The starting design was a nanobody (VHH) modelled against a DMP19 family protein from Luteimonas. Residues are numbered sequentially along each chain, without an antibody numbering scheme.

Target: MDRQSSDFDFVESLYLRGLAGRADKDLSSLPAPVRAVVTAWWAKGVIDNGGFSYLYGFPVEIDDIESAFREVGADSAANACVNYKLIVSSGRLLGSTSTGVSFKNDDLKGARLEILEECDQTIWGDENFDSLVADYIRSHWDDFSAFG

Starting design: EVQLVESGGGLVQAGDSLRLSCTASGRSLHGRPRAWFRQAPGKEREFVSVIDPVIGKTDYADSVRGRFSISADSAKNTVYLQMNSLKPEDTAVYYCAVLKRGSSFDYYDPDSIEHWGQGTQVTVSS

Modelled complex:
């Protein structure tokens, strides 16, 4: 059992006690560190289950997800968000986020698909994510203790 | 190592209810979608229901919609299938399953399943 498993249990227990189900709601009443963790933990779970395209239909913006990943120190995950945004803004993905996207130029289509797959793989392969979030919570414990 | 343990099966009469449980052990299963499949004698495994506990999304096979209800207790890493108004055609071995990472769009397909439970028998007599 590695550090990631222990850190996962710490974050998930705290998250389930008072933070779960809030990521697509009004977070304005929460301290900024708490908002970052709610958004980051939720987004990691969504992307783990169905990739970036699974975010489609939720009112959580990719910019907010990127910022939450940056805040908790998950820079690889945040960079995947930047790359995902580039693909969405340069073309349309069927079934992706709140904007419909379709690729019309076959000469560029393969490279865009590869980048999308790499974005998912970056999130799925982030072996440090759980520890980064756990360390972030510990360093901001005053903001989280009401949920502990 | 991942283990899925089903419980709650049994013999009941038509019209009765049962509640199946599936508890996952193993650190990597939290938040991952869980599905129920079933297999009647001489038939292929068929999709019954799925839940993604991260987003709270559920779906059901048409044959059970309105009668079965899936729910999750993420703190216990457990998924439940409440089966109401049971019919003899619901007789089957019920399998808990966890989906492969990234496979939430293809939950109805057994090839999207990473791990299967051992199964629990449900028998509904007329």
């Amino acid at each position: 059992m590695d550090r990631q498993s222990s850190d996962f249990d710490f974050v998930e227990s705290l998250y389930l006690r008072g933070l779960a189900g809030r990521a697509d709601k009004d977070l304005s009443s929460l301290p900024a560190p708490v908002r970052a963790v709610v958004t980051a933990w939720w987004a990691k779970g969504v992307i783990d289950n169905g990739g970036f395209s699974y975010l489609y239909g939720f009112p959580v913006e990719i910019d907010d997800i990127e910022s939450a990943f940056r805040e908790v120190g998950a820079d690889s995950a945040a960079n995947a968000c930047v790359n995902y945004k580039l693909i969405v803004s340069s073309g349309r993905l069927l079934g992706s986020t709140s904007t419909g996207v379709s690729f019309k130029n076959d000469d560029l289509k393969g490279a865009r698909l590869e980048i999308l797959e790499e974005c998912d793989q970056t999130i799925w392969g982030d072996e440090n994510f759980d520890s980064l979030v756990a360390d972030y919570i510990r360093s901001h414990w005053d903001d989280f203790s009401a949920f502990g | 190592e991942v283990q899925l343990v089903e419980s709650g099966g049994g013999l009941v009469q038509a019209g009765d209810s049962l509640r199946l449980s599936c508890t996952a052990s193993g650190r990597s299963l939290h938040g991952r979608p869980r599905a129920w499949f079933r297999q009647a004698p001489g038939k292929e495994r068929e999709f019954v229901s799925v839940i993604d506990p991260v987003i709270g999304k559920t779906d059901y096979a048409d044959s059970v919609r309105g009668r079965f209800s899936i729910s999750a207790d993420s703190a216990k890493n457990t998924v439940y299938l409440q089966m109401n108004s049971l019919k003899p055609e619901d007789t089957a071995v019920y399998y808990c399953a966890v989906l492969k990472r990234g496979s939430s769009f293809d939950y109805y397909d057994p090839d999207s399943i990473e791990h299967w439970g051992q199964g629990t028998q449900v028998t509904v007599s007329s």

The nanobody sat on a mostly helical surface, with all three CDRs converging on target N49. CDR1 also reached target F8, CDR2 lay over G45, V46, Y54 and F58, and CDR3 ran from W124 past D48 to Y54. Every structure and binding outcome here was computed, and none was tested experimentally. Each step modified the incumbent, the best design up to that point.

## Step 1: R32K+R101S

Binder R32, in CDR1, only grazed target N49. R101, in CDR3, lay against target D48 and W124, hydrogen-bonded to the W124 backbone and sat near the like-charged K44. For R32K+R101S, the model expected binding to fall sharply. No reliable binding mode emerged. Serine was probably too short to cover W124, though R32K may have contributed.

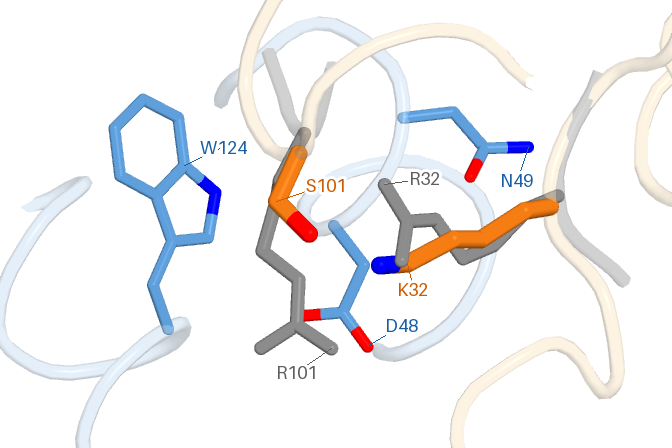
R101S and R32K laid onto the earlier pose near target D48, N49 and W124, with old side chains gray, new ones orange and target residues blue. In every panel, a dashed line is a polar contact in that particular model; a bond that most other predictions lack is treated as absent in the text.

## Step 2: G31T+D52A

The backbone of binder G31, in CDR1, hydrogen-bonded to target N49, while D52, in CDR2, bonded to both N49 and Y54. Once G31T+D52A was introduced, the nanobody became a much weaker predicted binder. It could not be placed with confidence. Alanine cannot make aspartate's side-chain bonds, and threonine may have strained the loop; either could account for the loss.

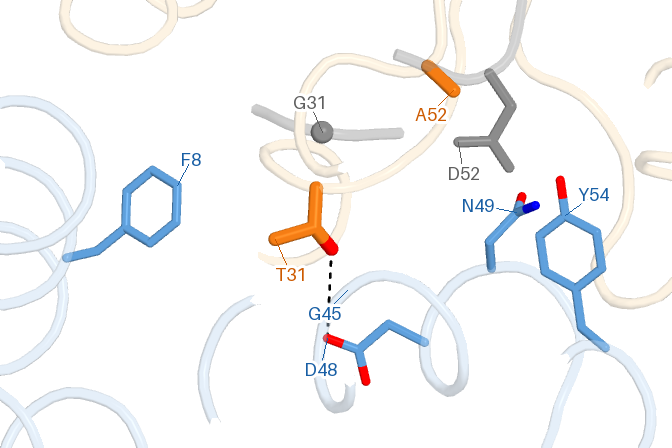
G31T and D52A with target F8, G45, D48, N49 and Y54.

## Step 3: R101M

This substitution replaced only the binder arginine that lay across target D48 and W124, near K44. Carrying R101M, the binder improved on the incumbent in predicted binding and took its place. Methionine kept both packing contacts but gave up the backbone hydrogen bond. It probably preserved a long, flexible cover for the tryptophan while removing the repulsion from K44.

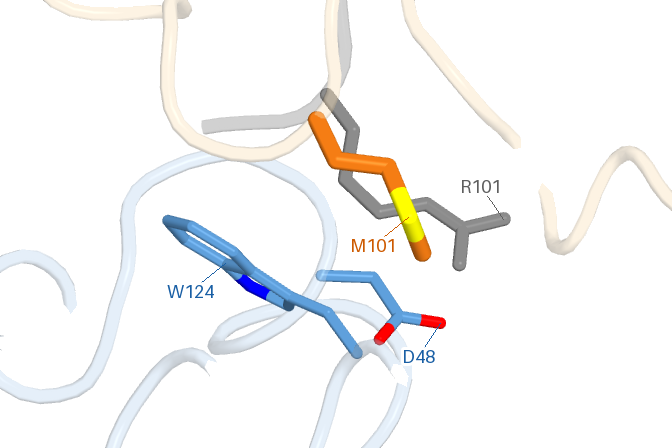
R101M beside target D48 and W124.

## Step 4: G102L

Binder G102, in CDR3, made main-chain hydrogen bonds with the backbone of target D48 and N49. For G102L, the model expected binding to drop steeply. The complex had no well-defined arrangement. Backbones that approach this closely probably leave little room for a side chain.

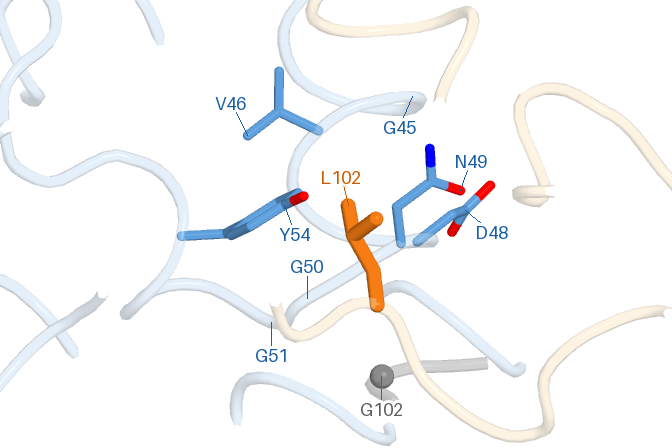
G102L laid onto the earlier pose among target G45, V46, D48, N49, G50, G51 and Y54.

## Step 5: H30M+M101L

Binder H30, in CDR1, rested on target F8, and M101 on D48 and W124. With H30M+M101L introduced, the nanobody became a far weaker binder in the prediction. No dependable pose was found. Branched leucine may have fitted W124 less well than methionine, but its effect could not be separated from losing the histidine ring.

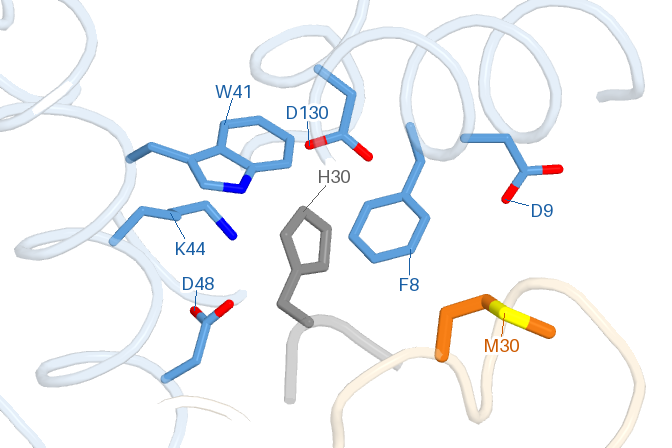
H30M laid onto the earlier pose near target F8, D9, W41, K44, D48 and D130.

## Step 6: H30Y+F105Y

Binder H30 touched target F8, while F105, in CDR3, leaned on Y54 and had also met S53 at the start. Carrying H30Y+F105Y, the binder was severely impaired in predicted binding relative to the incumbent. Its placement was uncertain. Both substitutions kept an aromatic ring but added bulk and a hydroxyl, which one site or both may not have accommodated.

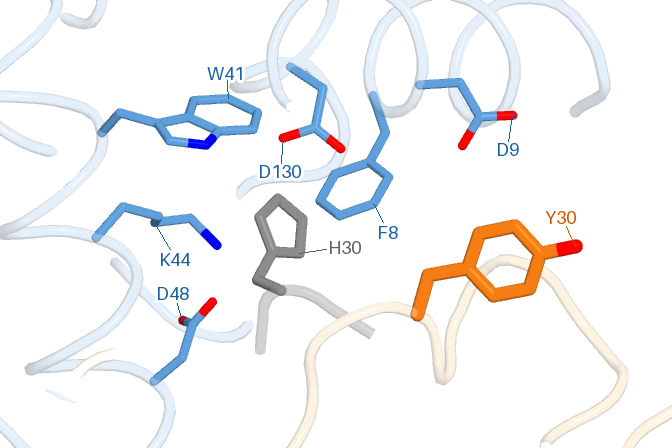
H30Y laid onto the earlier pose near target F8, D9, W41, K44, D48 and D130.

## Step 7: P33M+I55V

Binder P33, in CDR1, lay against target N49, and I55, in CDR2, against Y54 and F58. For P33M+I55V, the model expected binding to rise, and this became the incumbent.

M33 kept the packing and added a backbone hydrogen bond to N49, plausibly because replacing proline frees an amide NH. V55 left Y54 and touched W42 and F58, while binder V54 also reached W42. The shorter side chain may have let CDR2 settle against these aromatics, though neither substitution was tested alone.

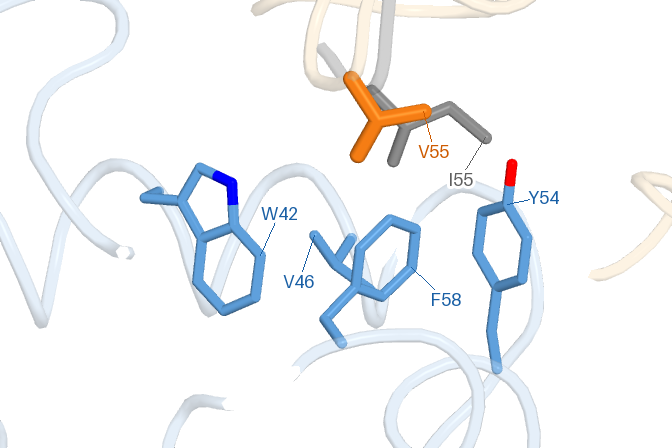
I55V among target W42, V46, Y54 and F58.

## Step 8: V54L

Binder V54, in CDR2, sat against W42 and G45 on a target helix. Once V54L was introduced, the nanobody became a weaker predicted binder. Leucine kept those contacts and added V46, and binder H30 gained a hydrogen bond to the target W41 backbone. The contacts did not explain the decline, though valine may simply have fitted better over the glycine.

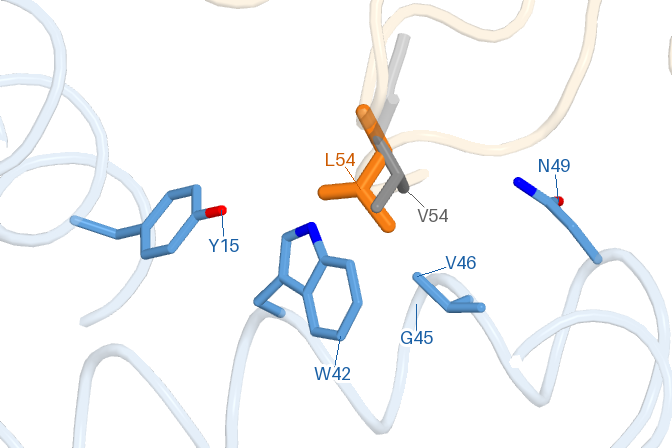
V54L with target Y15, W42, G45, V46 and N49.

## Step 9: S104E

Binder S104, in CDR3, paired its backbone with that of target N49 and touched Y54. Carrying S104E, the binder was essentially unchanged in predicted binding, and the incumbent stayed. Glutamate kept both interactions and hydrogen-bonded to Y54, but binder D52 lost its own bond to that tyrosine and V54 lost W42. The gain and losses apparently cancelled.

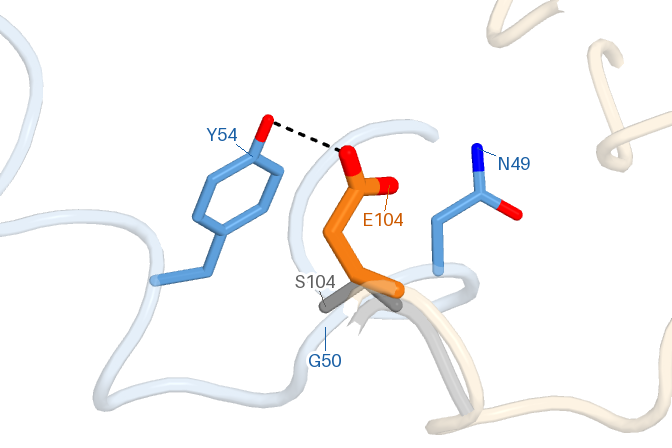
S104E beside target N49, G50 and Y54.

## Step 10: D52E+G102D

Binder D52 bridged target N49 and Y54, and G102 followed the backbone of D48 and N49. For D52E+G102D, the model expected binding to fall a long way. No credible complex formed. The longer glutamate may have overshot its partners, while aspartate at 102 would bring bulk and negative charge close to target D48.

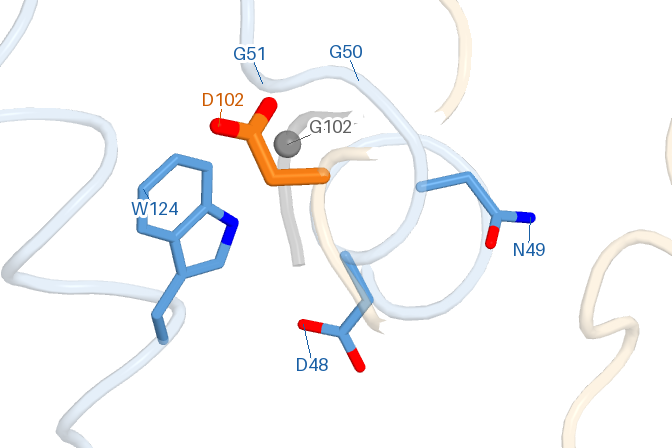
G102D near target D48, N49, G50, G51 and W124.

## Step 11: V54K

Binder V54 was still covering target W42 and G45. Once V54K was introduced, the nanobody became a much weaker binder in the model. It found no settled position. A long, charged side chain probably suited this close, nonpolar contact even less than leucine had.

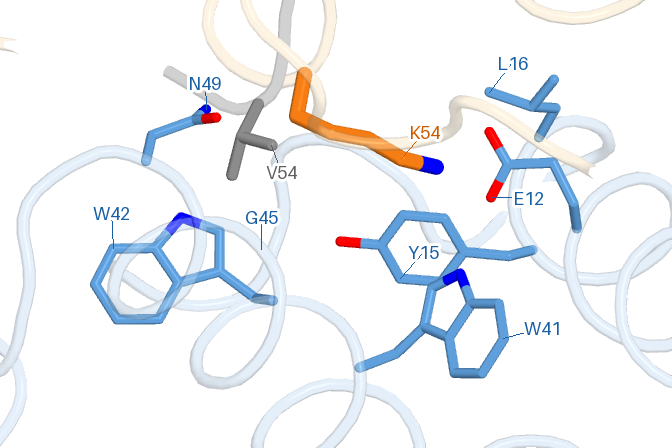
V54K laid onto the earlier pose near target E12, Y15, L16, W41, W42, G45 and N49.

## Step 12: D52K+V54I

In CDR2, binder D52 hydrogen-bonded to target N49 and Y54, and V54 touched W42 and G45. Carrying D52K+V54I, the binder fell far behind the incumbent in predicted binding.

Isoleucine kept valine's contacts, but lysine only brushed Y54. Binder G31 and M33 lost their backbone bonds to N49, and framework S74 left target L16, although S104 gained a bond to Y54. Disruption of the network around N49 by lysine seemed the likelier cause, but V54I could have contributed.

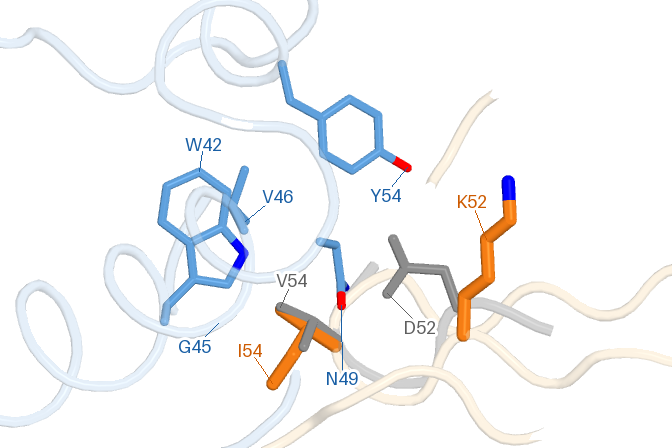
V54I and D52K with target W42, G45, V46, N49 and Y54.

## Step 13: G102Y

This substitution put an aromatic ring on the binder glycine that paired with the target D48 and N49 backbone. For G102Y, the model expected binding to fall markedly.

Tyrosine reached target G50, G51, D120 and W124, hydrogen-bonding to D120, and binder H30 met Y15. However, the pose shifted, and both residue 102 and M33 lost their backbone bonds to N49. Making room for the ring probably cost more than its contacts returned.

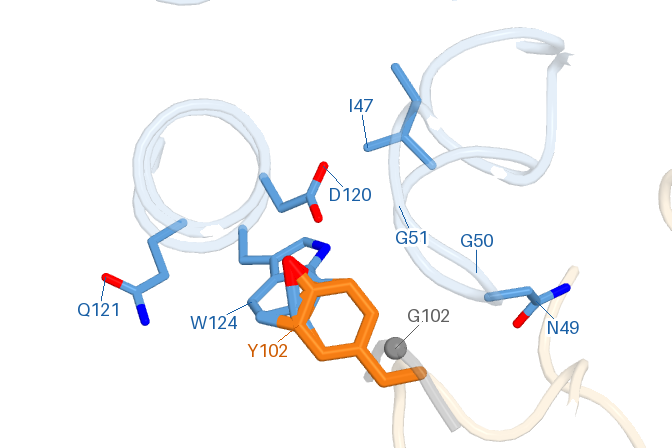
G102Y among target I47, N49, G50, G51, D120, Q121 and W124.

## Step 14: H30S+F105I

Binder H30 lay on target F8, and F105 on Y54. Once H30S+F105I was introduced, the nanobody became a tighter predicted binder and the new incumbent.

Serine kept F8 and added packing and a hydrogen bond with target E12, whereas I105 made no lasting contact. Binder M33 lost its backbone bond to N49, V54 left W42 and S74 left L16. A small hydroxyl donor may have suited the helix bearing F8 and E12 better than the larger residues tried at 30, but F105I could share the credit.

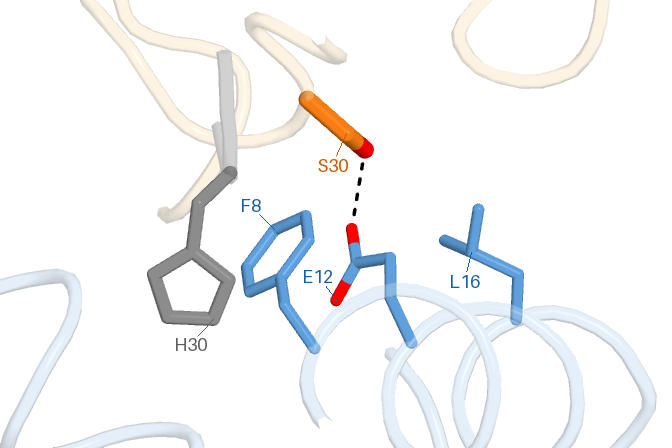
H30S with target F8, E12 and L16, the old binder laid onto the new pose.

## Step 15: I113V

Binder I113, in CDR3, had no persistent contact with the target. Carrying I113V, the binder roughly matched the incumbent in predicted binding, and the substitution was not kept. Valine made no steady contact either, so trimming a methyl group here probably mattered little.

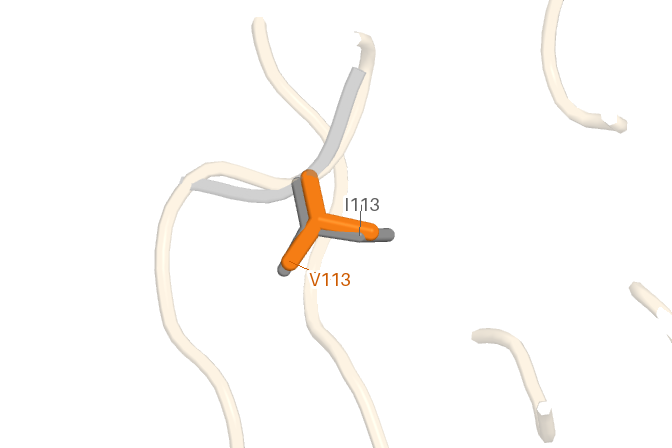
I113V, with no target residue close enough to be drawn.

## What the target wants

The best design came from step 14 and carried H30S+P33M+I55V+R101M+F105I. It had a confidently modelled interface and far better predicted binding than the start.

Final design: EVQLVESGGGLVQAGDSLRLSCTASGRSLSGRMRAWFRQAPGKEREFVSVIDPVVGKTDYADSVRGRFSISADSAKNTVYLQMNSLKPEDTAVYYCAVLKMGSSIDYYDPDSIEHWGQGTQVTVSS

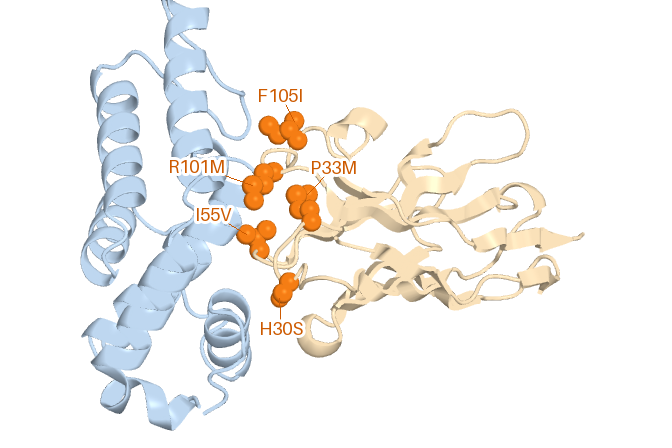
The final complex, with the target pale blue, the binder pale orange and side chains that differ from the start as orange spheres.

The predictions favored preserving the hydrogen bonds around target N49, made by the backbone of binder G31, G102, S103 and S104 and by D52, which also held Y54. Glycine at 102 was preferred to leucine or tyrosine, each tested alone. Aspartate at 52 also looked worth keeping, although its replacements always came with another substitution.

Around that center, the predictions favored long, uncharged methionine at binder 101 against target D48 and W124, and compact valine at 54 over G45 and V46. With evidence only from pairs, they also favored valine at 55 against F58, methionine at 33 against N49 and serine at 30 beside F8 and E12. Position 105 did not need an aromatic ring, and 104 tolerated glutamate.

The predictions argued against bulk at 102, leucine or lysine at 54, positive charge near target K44, and new side-chain contacts gained at the expense of the backbone bonds between CDR3 and N49.